Mutations in a minibinder against a DUF3168 domain-containing protein

The target was a DUF3168 domain-containing protein from Bacillales, or possibly one domain of it: MIIQNKLASWNLQKAIYNRLSTDAALNEVIKGVFDNPNKDTPFPYVSIGEDTSTPFETKVTFGENITTVIHAWSRAEDGRREAKEILSLVMQALTKEPLEVEGFKPLQLSFLQSQVITDIDGVTQHGILRIRIYINN

The starting minibinder was: GLSEADATALQGYLFGRYILRAGGRLPESERQFRRAERQIRRVRSLIRRYRADPEGSGDVLISLEQVDRLERAVDEFAERLRAARAARR

Co-folded model of the target and the binder:
């Protein structure tokens, strides 16, 4: 059987979702991890945003440099603090042990950037965490 | 173009725009109205700067069509905000 080069984005998102939705410390603070939030989604919550992938290849293997964004939302009175706490818990959940990505070998997960913005409604606090994962086939 | 932080913020506003349209919470106080108006101005400024030099905004992949949709959502929310503020006075 010949194994062709494959792209990790979907399997990585599943792994991130599984890790975040099962982490005890994070889930004591959030109502859940929701892929398709709407007006009825309970606050605070986390969702996994879009990713981008660029090649990371050696002479021997095919790999990817994937950037992923994770979002948190809070409507607490101290919502900036709550959003910051959630982002920290997300980072801890993602780094407590290596991610298991079916069919791929994650090499490194690193922090790129985080910030908390006030959403356009002036009351919702929106945490943004951007991470990078290098991953091989 | 936008700085990395501002480009990331614009991407965040794009991701969250459906919450605004579907039922973003309207302010309940004068302070909250002022804060919402300030955020609207900030997002409009980000949109203007992004349109002026999209290639200068790093590796953030944002289409101009997405920016157009965000601007429409912002304008719709601004109108709801004005109406709500007028009704409370």
């Amino acid at each position: 059987m010949i194994i062709q080069n494959k792209l990790a984005s979907w399997n990585l998102q599943k792994a991130i979702y599984n890790r975040l939705s099962t982490d005890a410390a994070l889930n004591e603070v959030i109502k859940g991890v929701f892929d398709n939030p709407n007006k009825d989604t309970p606050f605070p919550y986390v969702s996994i945003g879009e990713d981008t992938s660029t090649p990371f290849e050696t002479k021997v293997t095919f790999g990817e440099n994937i950037t992923t964004v994770i979002h948190a939302w809070s409507r607490a009175e101290d919502g900036r603090r709550e959003a910051k706490e959630i982002l920290s818990l997300v980072m801890q959940a993602l780094t407590k042990e290596p991610l298991e990505v079916e069919g791929f070998k994650p090499l490194q997960l690193s922090f790129l950037q985080s910030q908390v913005i006030t959403d356009i409604d002036g009351v919702t606090q929106h945490g943004i965490l951007r991470i990078r994962i290098y991953i091989n086939n | 173009g936008l700085s990395e932080a501002d480009a990331t913020a614009l991407q965040g506003y794009l991701f969250g725009r459906y919450i605004l349209r579907a039922g973003g919470r309207l302010p309940e106080s004068e302070r909250q109205f002022r804060r919402a108006e300030r955020q609207i101005r900030r997002v409009r400024s980000l949109i203007r700067r992004y349109r002026a030099d999209p290639e200068g905004s790093g590796d953030v992949l944002i289409s101009l069509e997405q920016v157009d949709r965000l601007e429409r959502a912002v304008d719709e929310f601004a109108e709801r905000l004005r109406a709500a503020r007028a009704a409370r006075r």

All structures and binding outcomes here came from computation, not from measurement.

Mutating phenylalanine 15 to lysine and tyrosine 18 to tryptophan, in the binder's first helix, was predicted to be harmless. Lys15 kept the phenylalanine's packing against target His71 and Trp73 but lost Ser47 and Gly49. The larger Trp18 reached beyond target Pro37 to Asn38, Phe43 and Tyr45, so a gain may have offset a loss. Mutants that brought no improvement, like this one, were not carried forward.

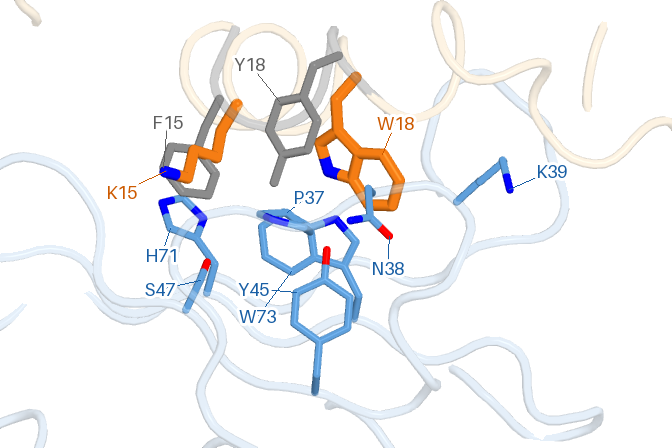
Phenylalanine 15 to lysine and tyrosine 18 to tryptophan, with old side chains gray, new ones orange and target residues, including Pro37 and Trp73, blue. The close-ups each come from a single predicted structure, whose polar contacts are dashed; the discussion ignores those that don't recur across predictions.

Glycine 24 to asparagine, in a loop, with alanine 84 to tyrosine, in helix 3, left predicted affinity about level. Gly24 had grazed target Arg75, and Asn24 added only a brush with target Asp121. Position 84 stayed off the interface.

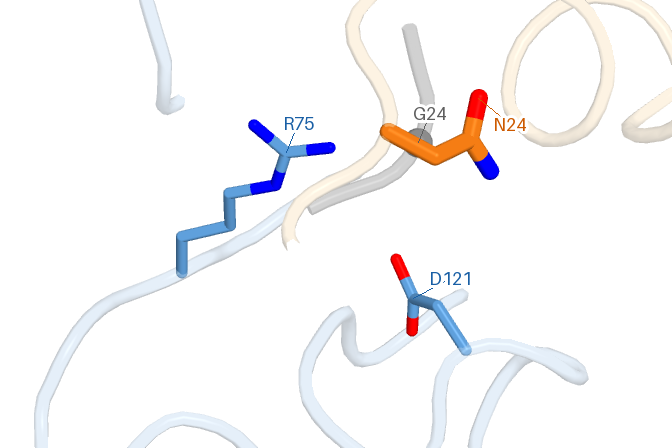
Glycine 24 to asparagine, beside target Arg75 and Asp121.

The loop mutation valine 60 to alanine was predicted to be tolerated. Neither side chain engaged the target steadily. Binder Leu61 gained packing against target Glu50, while binder Ala5 lost its backbone hydrogen bond to target Gln115.

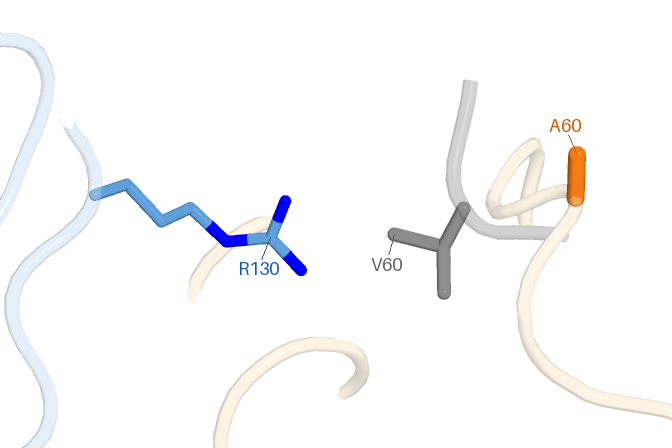
Valine 60 to alanine, with target Arg130.

Threonine 8 to aspartate in helix 1, with glutamine 39 to tyrosine in helix 2, was predicted to be harmful. Thr8 had hydrogen-bonded to target Gln113 and rested against Ile128, while Gln39 had bonded to the backbone of target Thr118. The mutant could not be placed reliably, but a charge beside isoleucine or a bulky ring replacing the amide could have been responsible.

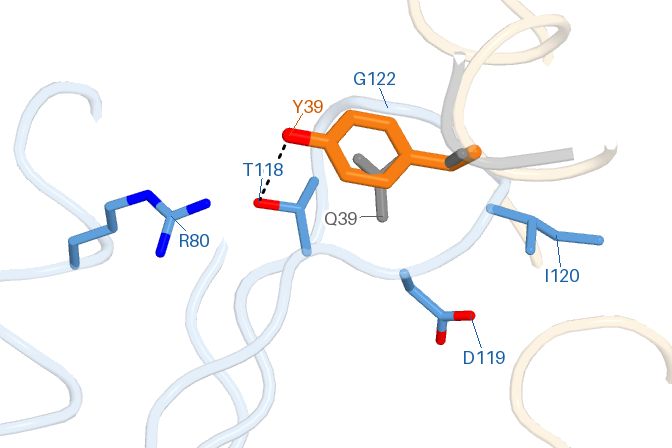
Glutamine 39 to tyrosine, near target Thr118, Asp119 and Ile120.

With isoleucine 19 to phenylalanine in helix 1 and alanine 86 to glutamate in helix 3, predicted binding hardly moved. Phe19 gave up the isoleucine's contact with target Trp73, and binder Leu20 came off target Ile120, suggesting that neither contact was essential. Position 86 had no lasting partner in either form.

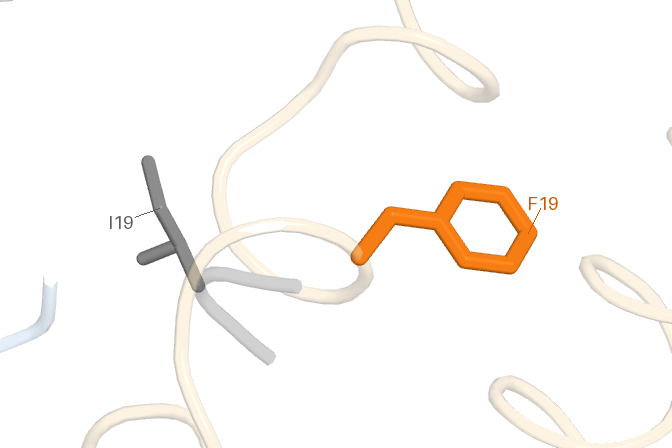
Isoleucine 19 to phenylalanine, with the old binder superimposed on the new pose.

Isoleucine 19 to lysine, paired with arginine 35 to lysine in helix 2, was predicted to be neutral. Lys19 still lay against target Trp73, as its long aliphatic stem allows, and formed a salt bridge with target Asp119. Lys35 settled onto target Gly122, which the arginine had only skimmed. The cost of desolvating the new charge may have cancelled the gains.

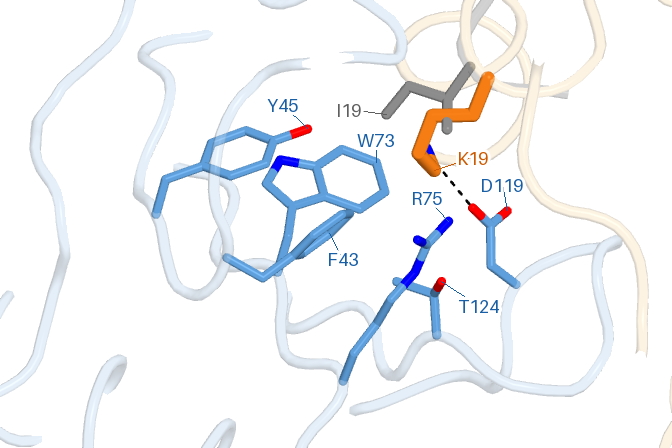
Isoleucine 19 to lysine, with target Trp73 and Asp119.

In helix 1, alanine 9 to serine and leucine 20 to methionine were predicted to be tolerated together. The serine hydroxyl turned a glancing contact with target Gln115 into a hydrogen bond, but binder Ala5 lost its own bond to that residue, perhaps an even trade. Met20 kept target Ile120 and released Asp121.

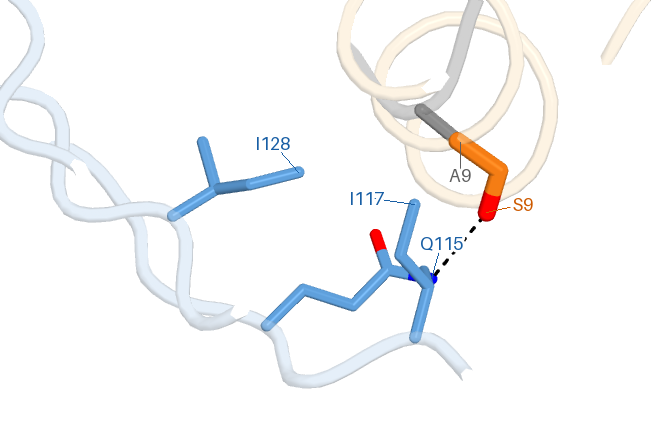
Alanine 9 to serine, near target Gln115, Ile117 and Ile128.

For threonine 8 to glutamate with glutamine 39 to tyrosine, predicted affinity was far lower. No trustworthy pose showed what became of the hydrogen bonds to target Gln113 and Thr118. Both Tyr39 mutants also put an acid at position 8, so the blame could not be divided, though glutamate appeared to fit worse than aspartate.

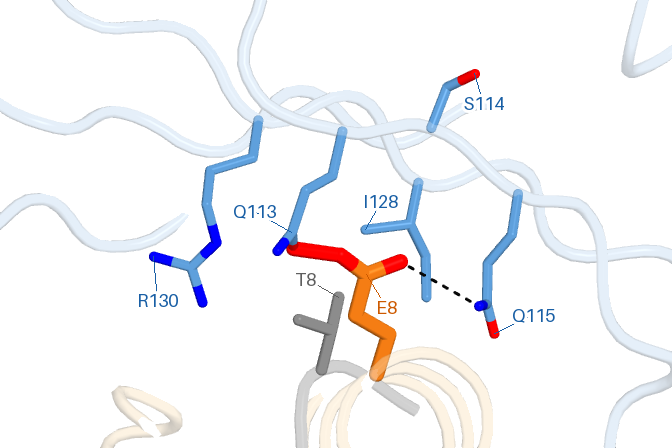
Threonine 8 to glutamate, near target Gln113, Ile128 and Arg130.

Glycine 12 to threonine in helix 1, with alanine 22 to glutamate in the following loop, was predicted to diminish binding. Gly12 had sat lightly over target His71, His126 and Ile128, and binder Ala22 near target Lys39. The mutant's placement was uncertain, but there may have been no room for a branched side chain between helix and sheet.

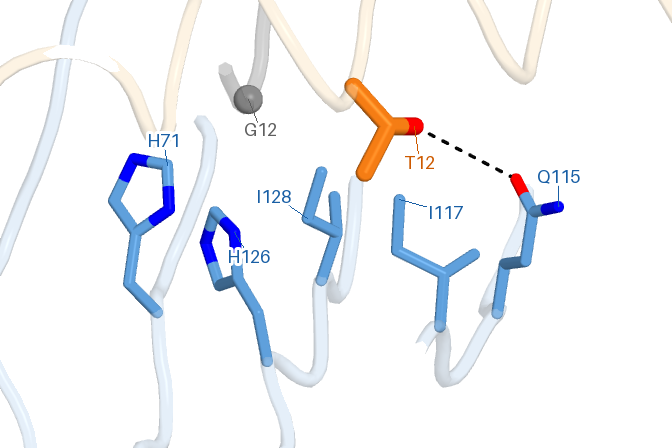
Glycine 12 to threonine, with target His71, His126 and Ile128.

Isoleucine 19 to glycine, with the loop mutation glycine 58 to alanine, was predicted to be harmless. Gly19 lost the packing against target Trp73, again suggesting that it was dispensable, and position 58 had no steady partner before or after. Binder Ala22 picked up target Asn38, and binder Arg35 bonded to the backbone of target Gly122, possibly compensating.

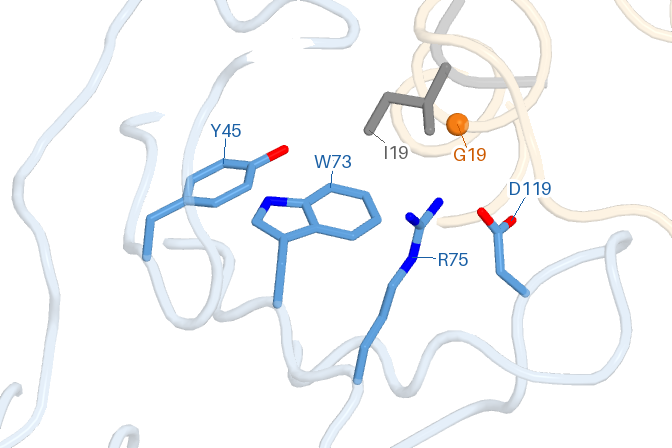
Isoleucine 19 to glycine, with target Tyr45, Trp73 and Asp119.

Tyrosine 13 to serine in helix 1 and alanine 36 to tyrosine in helix 2 were together predicted to be severely damaging. Tyr13 had covered target Ile117, Asp119 and Ile120 and bonded to the Thr118 backbone, while Ala36 had just reached the target's Ile120 to Gly122 loop. Although no dependable pose emerged, serine may have left a hollow, and the new ring may have crowded that loop.

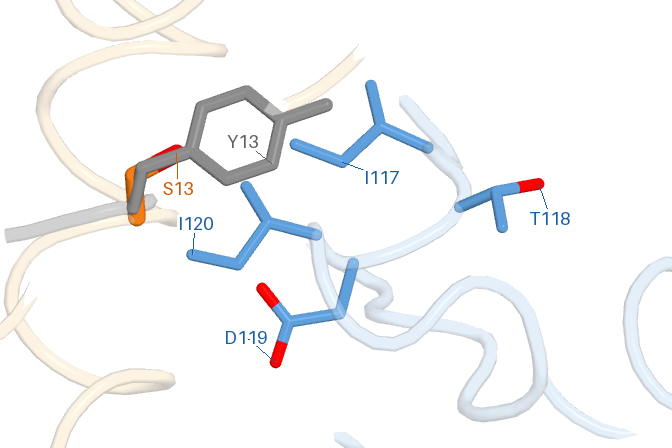
Tyrosine 13 to serine, with target Ile117, Thr118, Asp119 and Ile120.

Alanine 36 to serine with glutamine 39 to glutamate, both in helix 2, was predicted to boost binding, and this mutant became the parent sequence. The small Ser36 hydrogen-bonded to the backbone of target Ile120 and lay against Asp121. Glu39 kept its packing along target Thr118 to Ile120 but, lacking the amide donor, lost the backbone bond. Elsewhere, binder Ile40 met target Ile120 and binder Asp59 formed a salt bridge with target Arg130, although binder Tyr13 left target Asp119 and binder Arg35 approached the like-charged target Arg80. The serine's bond was a plausible source of the gain, but neither mutation was tried alone.

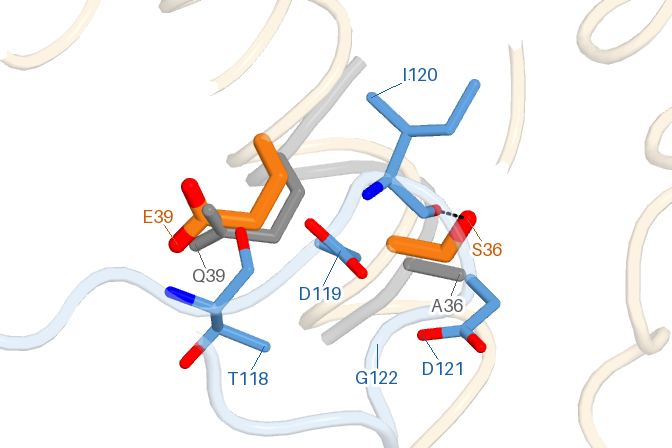
Glutamine 39 to glutamate and alanine 36 to serine, along target Thr118 to Gly122.

Serine 36 to aspartate, on its own, gave a much lower predicted affinity than the new parent sequence. The mutant's pose was unreliable, but a carboxylate cannot donate a hydrogen bond to the backbone of target Ile120 as a hydroxyl can, and target Asp121 would probably have repelled it.

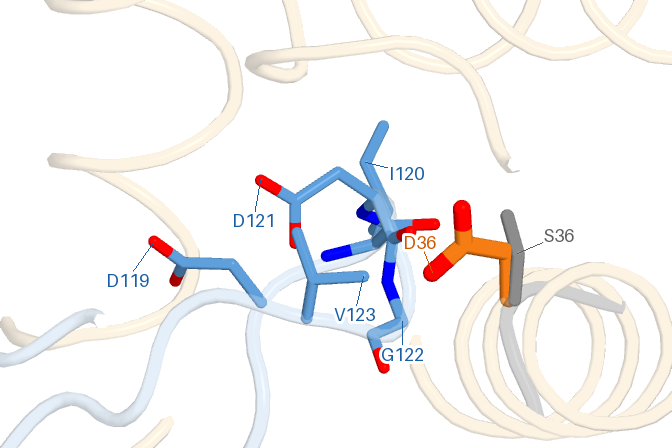
Serine 36 to aspartate, superimposed on the parent's pose, with target Asp119 to Val123.

Alanine 9 to methionine and tyrosine 18 to histidine, both in helix 1, left predicted affinity essentially unchanged. Met9 extended onto target Gln115 and Ile117, which alanine had only grazed. Tyr18 had no steady contact in this parent, whereas His18 touched target Pro37, Asn38 and Trp73 and bonded to Tyr45. Binder Tyr13, however, lost its bond to the backbone of target Thr118, which may have offset the wider contact.

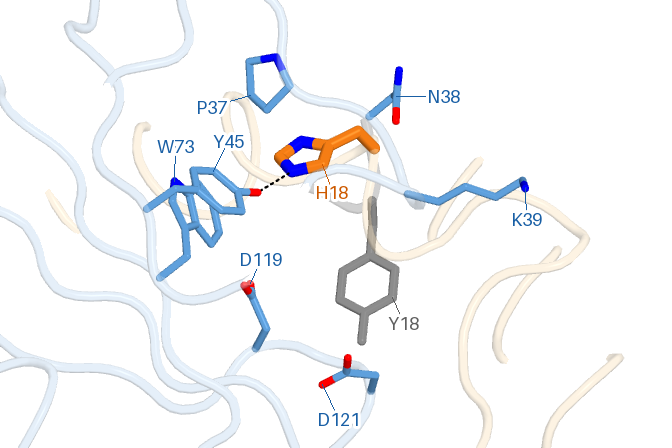
Tyrosine 18 to histidine, with target Pro37, Asn38, Tyr45 and Trp73.

Leucine 14 to isoleucine in helix 1 was predicted to be advantageous and joined the parent sequence. Neither isomer contacted the target steadily, while binder Phe15 lost target Ser47 and binder Asp59 lost its salt bridge to target Arg130. The contacts therefore did not explain the improvement. Altered packing within the binder was one possibility.

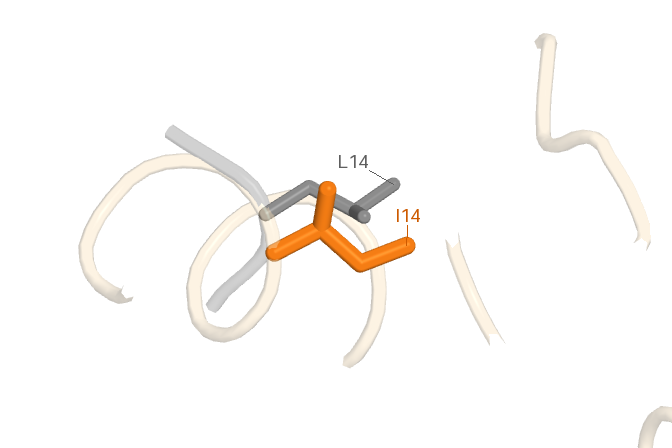
Leucine 14 to isoleucine, with no target residue near enough to be shown.

Arginine 35 to tyrosine with isoleucine 40 to valine, both in helix 2, was predicted to diminish binding sharply. Tyr35 kept the arginine's contact with target Gly122 but lost Thr118. Val40, one carbon shorter, scarcely reached target Ile120, against which the isoleucine had packed. Either mutation could have loosened the hold on this stretch of the target.

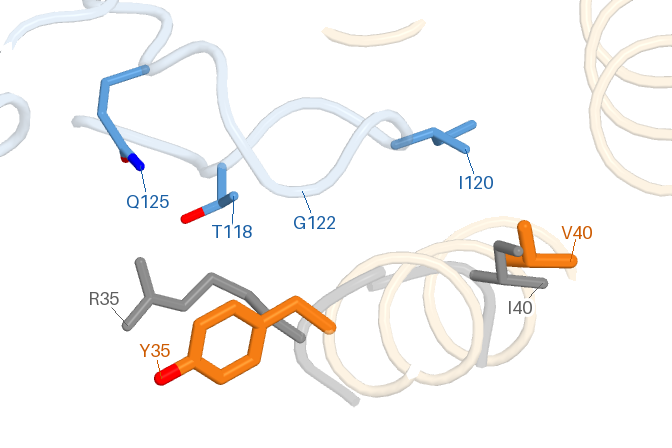
Arginine 35 to tyrosine and isoleucine 40 to valine, with target Thr118, Ile120 and Gly122.

For isoleucine 19 to leucine in helix 1 with glutamine 32 to glutamate in helix 2, predicted affinity was higher, and both mutations were kept. Leu19 still rested on target Trp73, and Glu32 on target Val123. Around them, binder Phe15 regained target Ser47, binder Tyr18 bonded to target Tyr45, and binder Arg25 met target Arg75, while binder Arg35 left target Thr118. Helix 1 may have seated better, but the mutated residues' own contacts did not reveal which mattered.

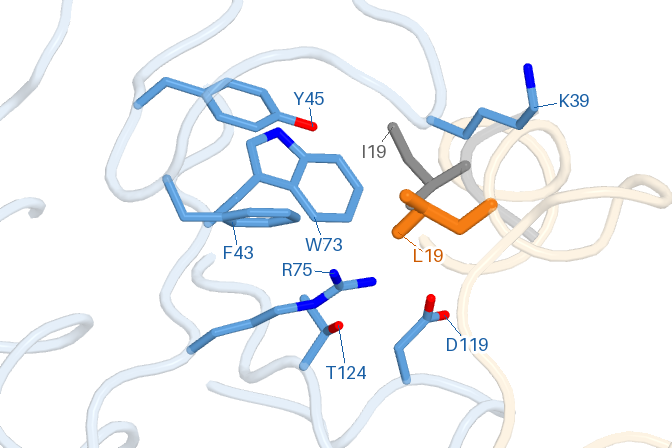
Isoleucine 19 to leucine, with target Phe43, Tyr45 and Trp73.

That mutant was the best overall and was predicted to bind far better than the starting design. It carried Ile14, Leu19, Glu32, Ser36 and Glu39: GLSEADATALQGYIFGRYLLRAGGRLPESEREFRRSEREIRRVRSLIRRYRADPEGSGDVLISLEQVDRLERAVDEFAERLRAARAARR

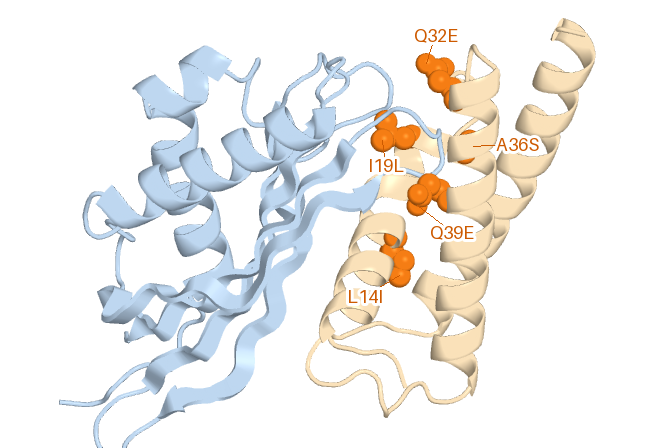
The final complex, with the target pale blue, the binder pale orange and the mutated side chains as orange spheres.

The predictions favored a binder that laid helix 1 across the target's sheet and surrounded target Ile120 with nonpolar surface, supplied by binder Tyr13, Leu20, Ile40, Val43 and Phe77. Binder Tyr13 and a small, neutral Ser36 added hydrogen bonds to the backbone of target Thr118 and Ile120. Over the sheet, the favored design kept threonine at 8, glycine at 12 and rings at 15 and 18, although lysine at 15 was tolerated alongside tryptophan at 18. Position 19 accepted varied side chains, with leucine in the best design, and isoleucine was preferred at 14 for reasons the interface did not show.

The clearest thing to avoid was aspartate at 36, beside target Asp121. The predictions also disfavored acids at 8 with tyrosine at 39, threonine at 12 with glutamate at 22, serine at 13 with tyrosine at 36, and tyrosine at 35 with valine at 40. Though tested only as pairs, these argued for keeping the packing around target Ile120 and against adding bulk or charge where the helices lay closest to the target.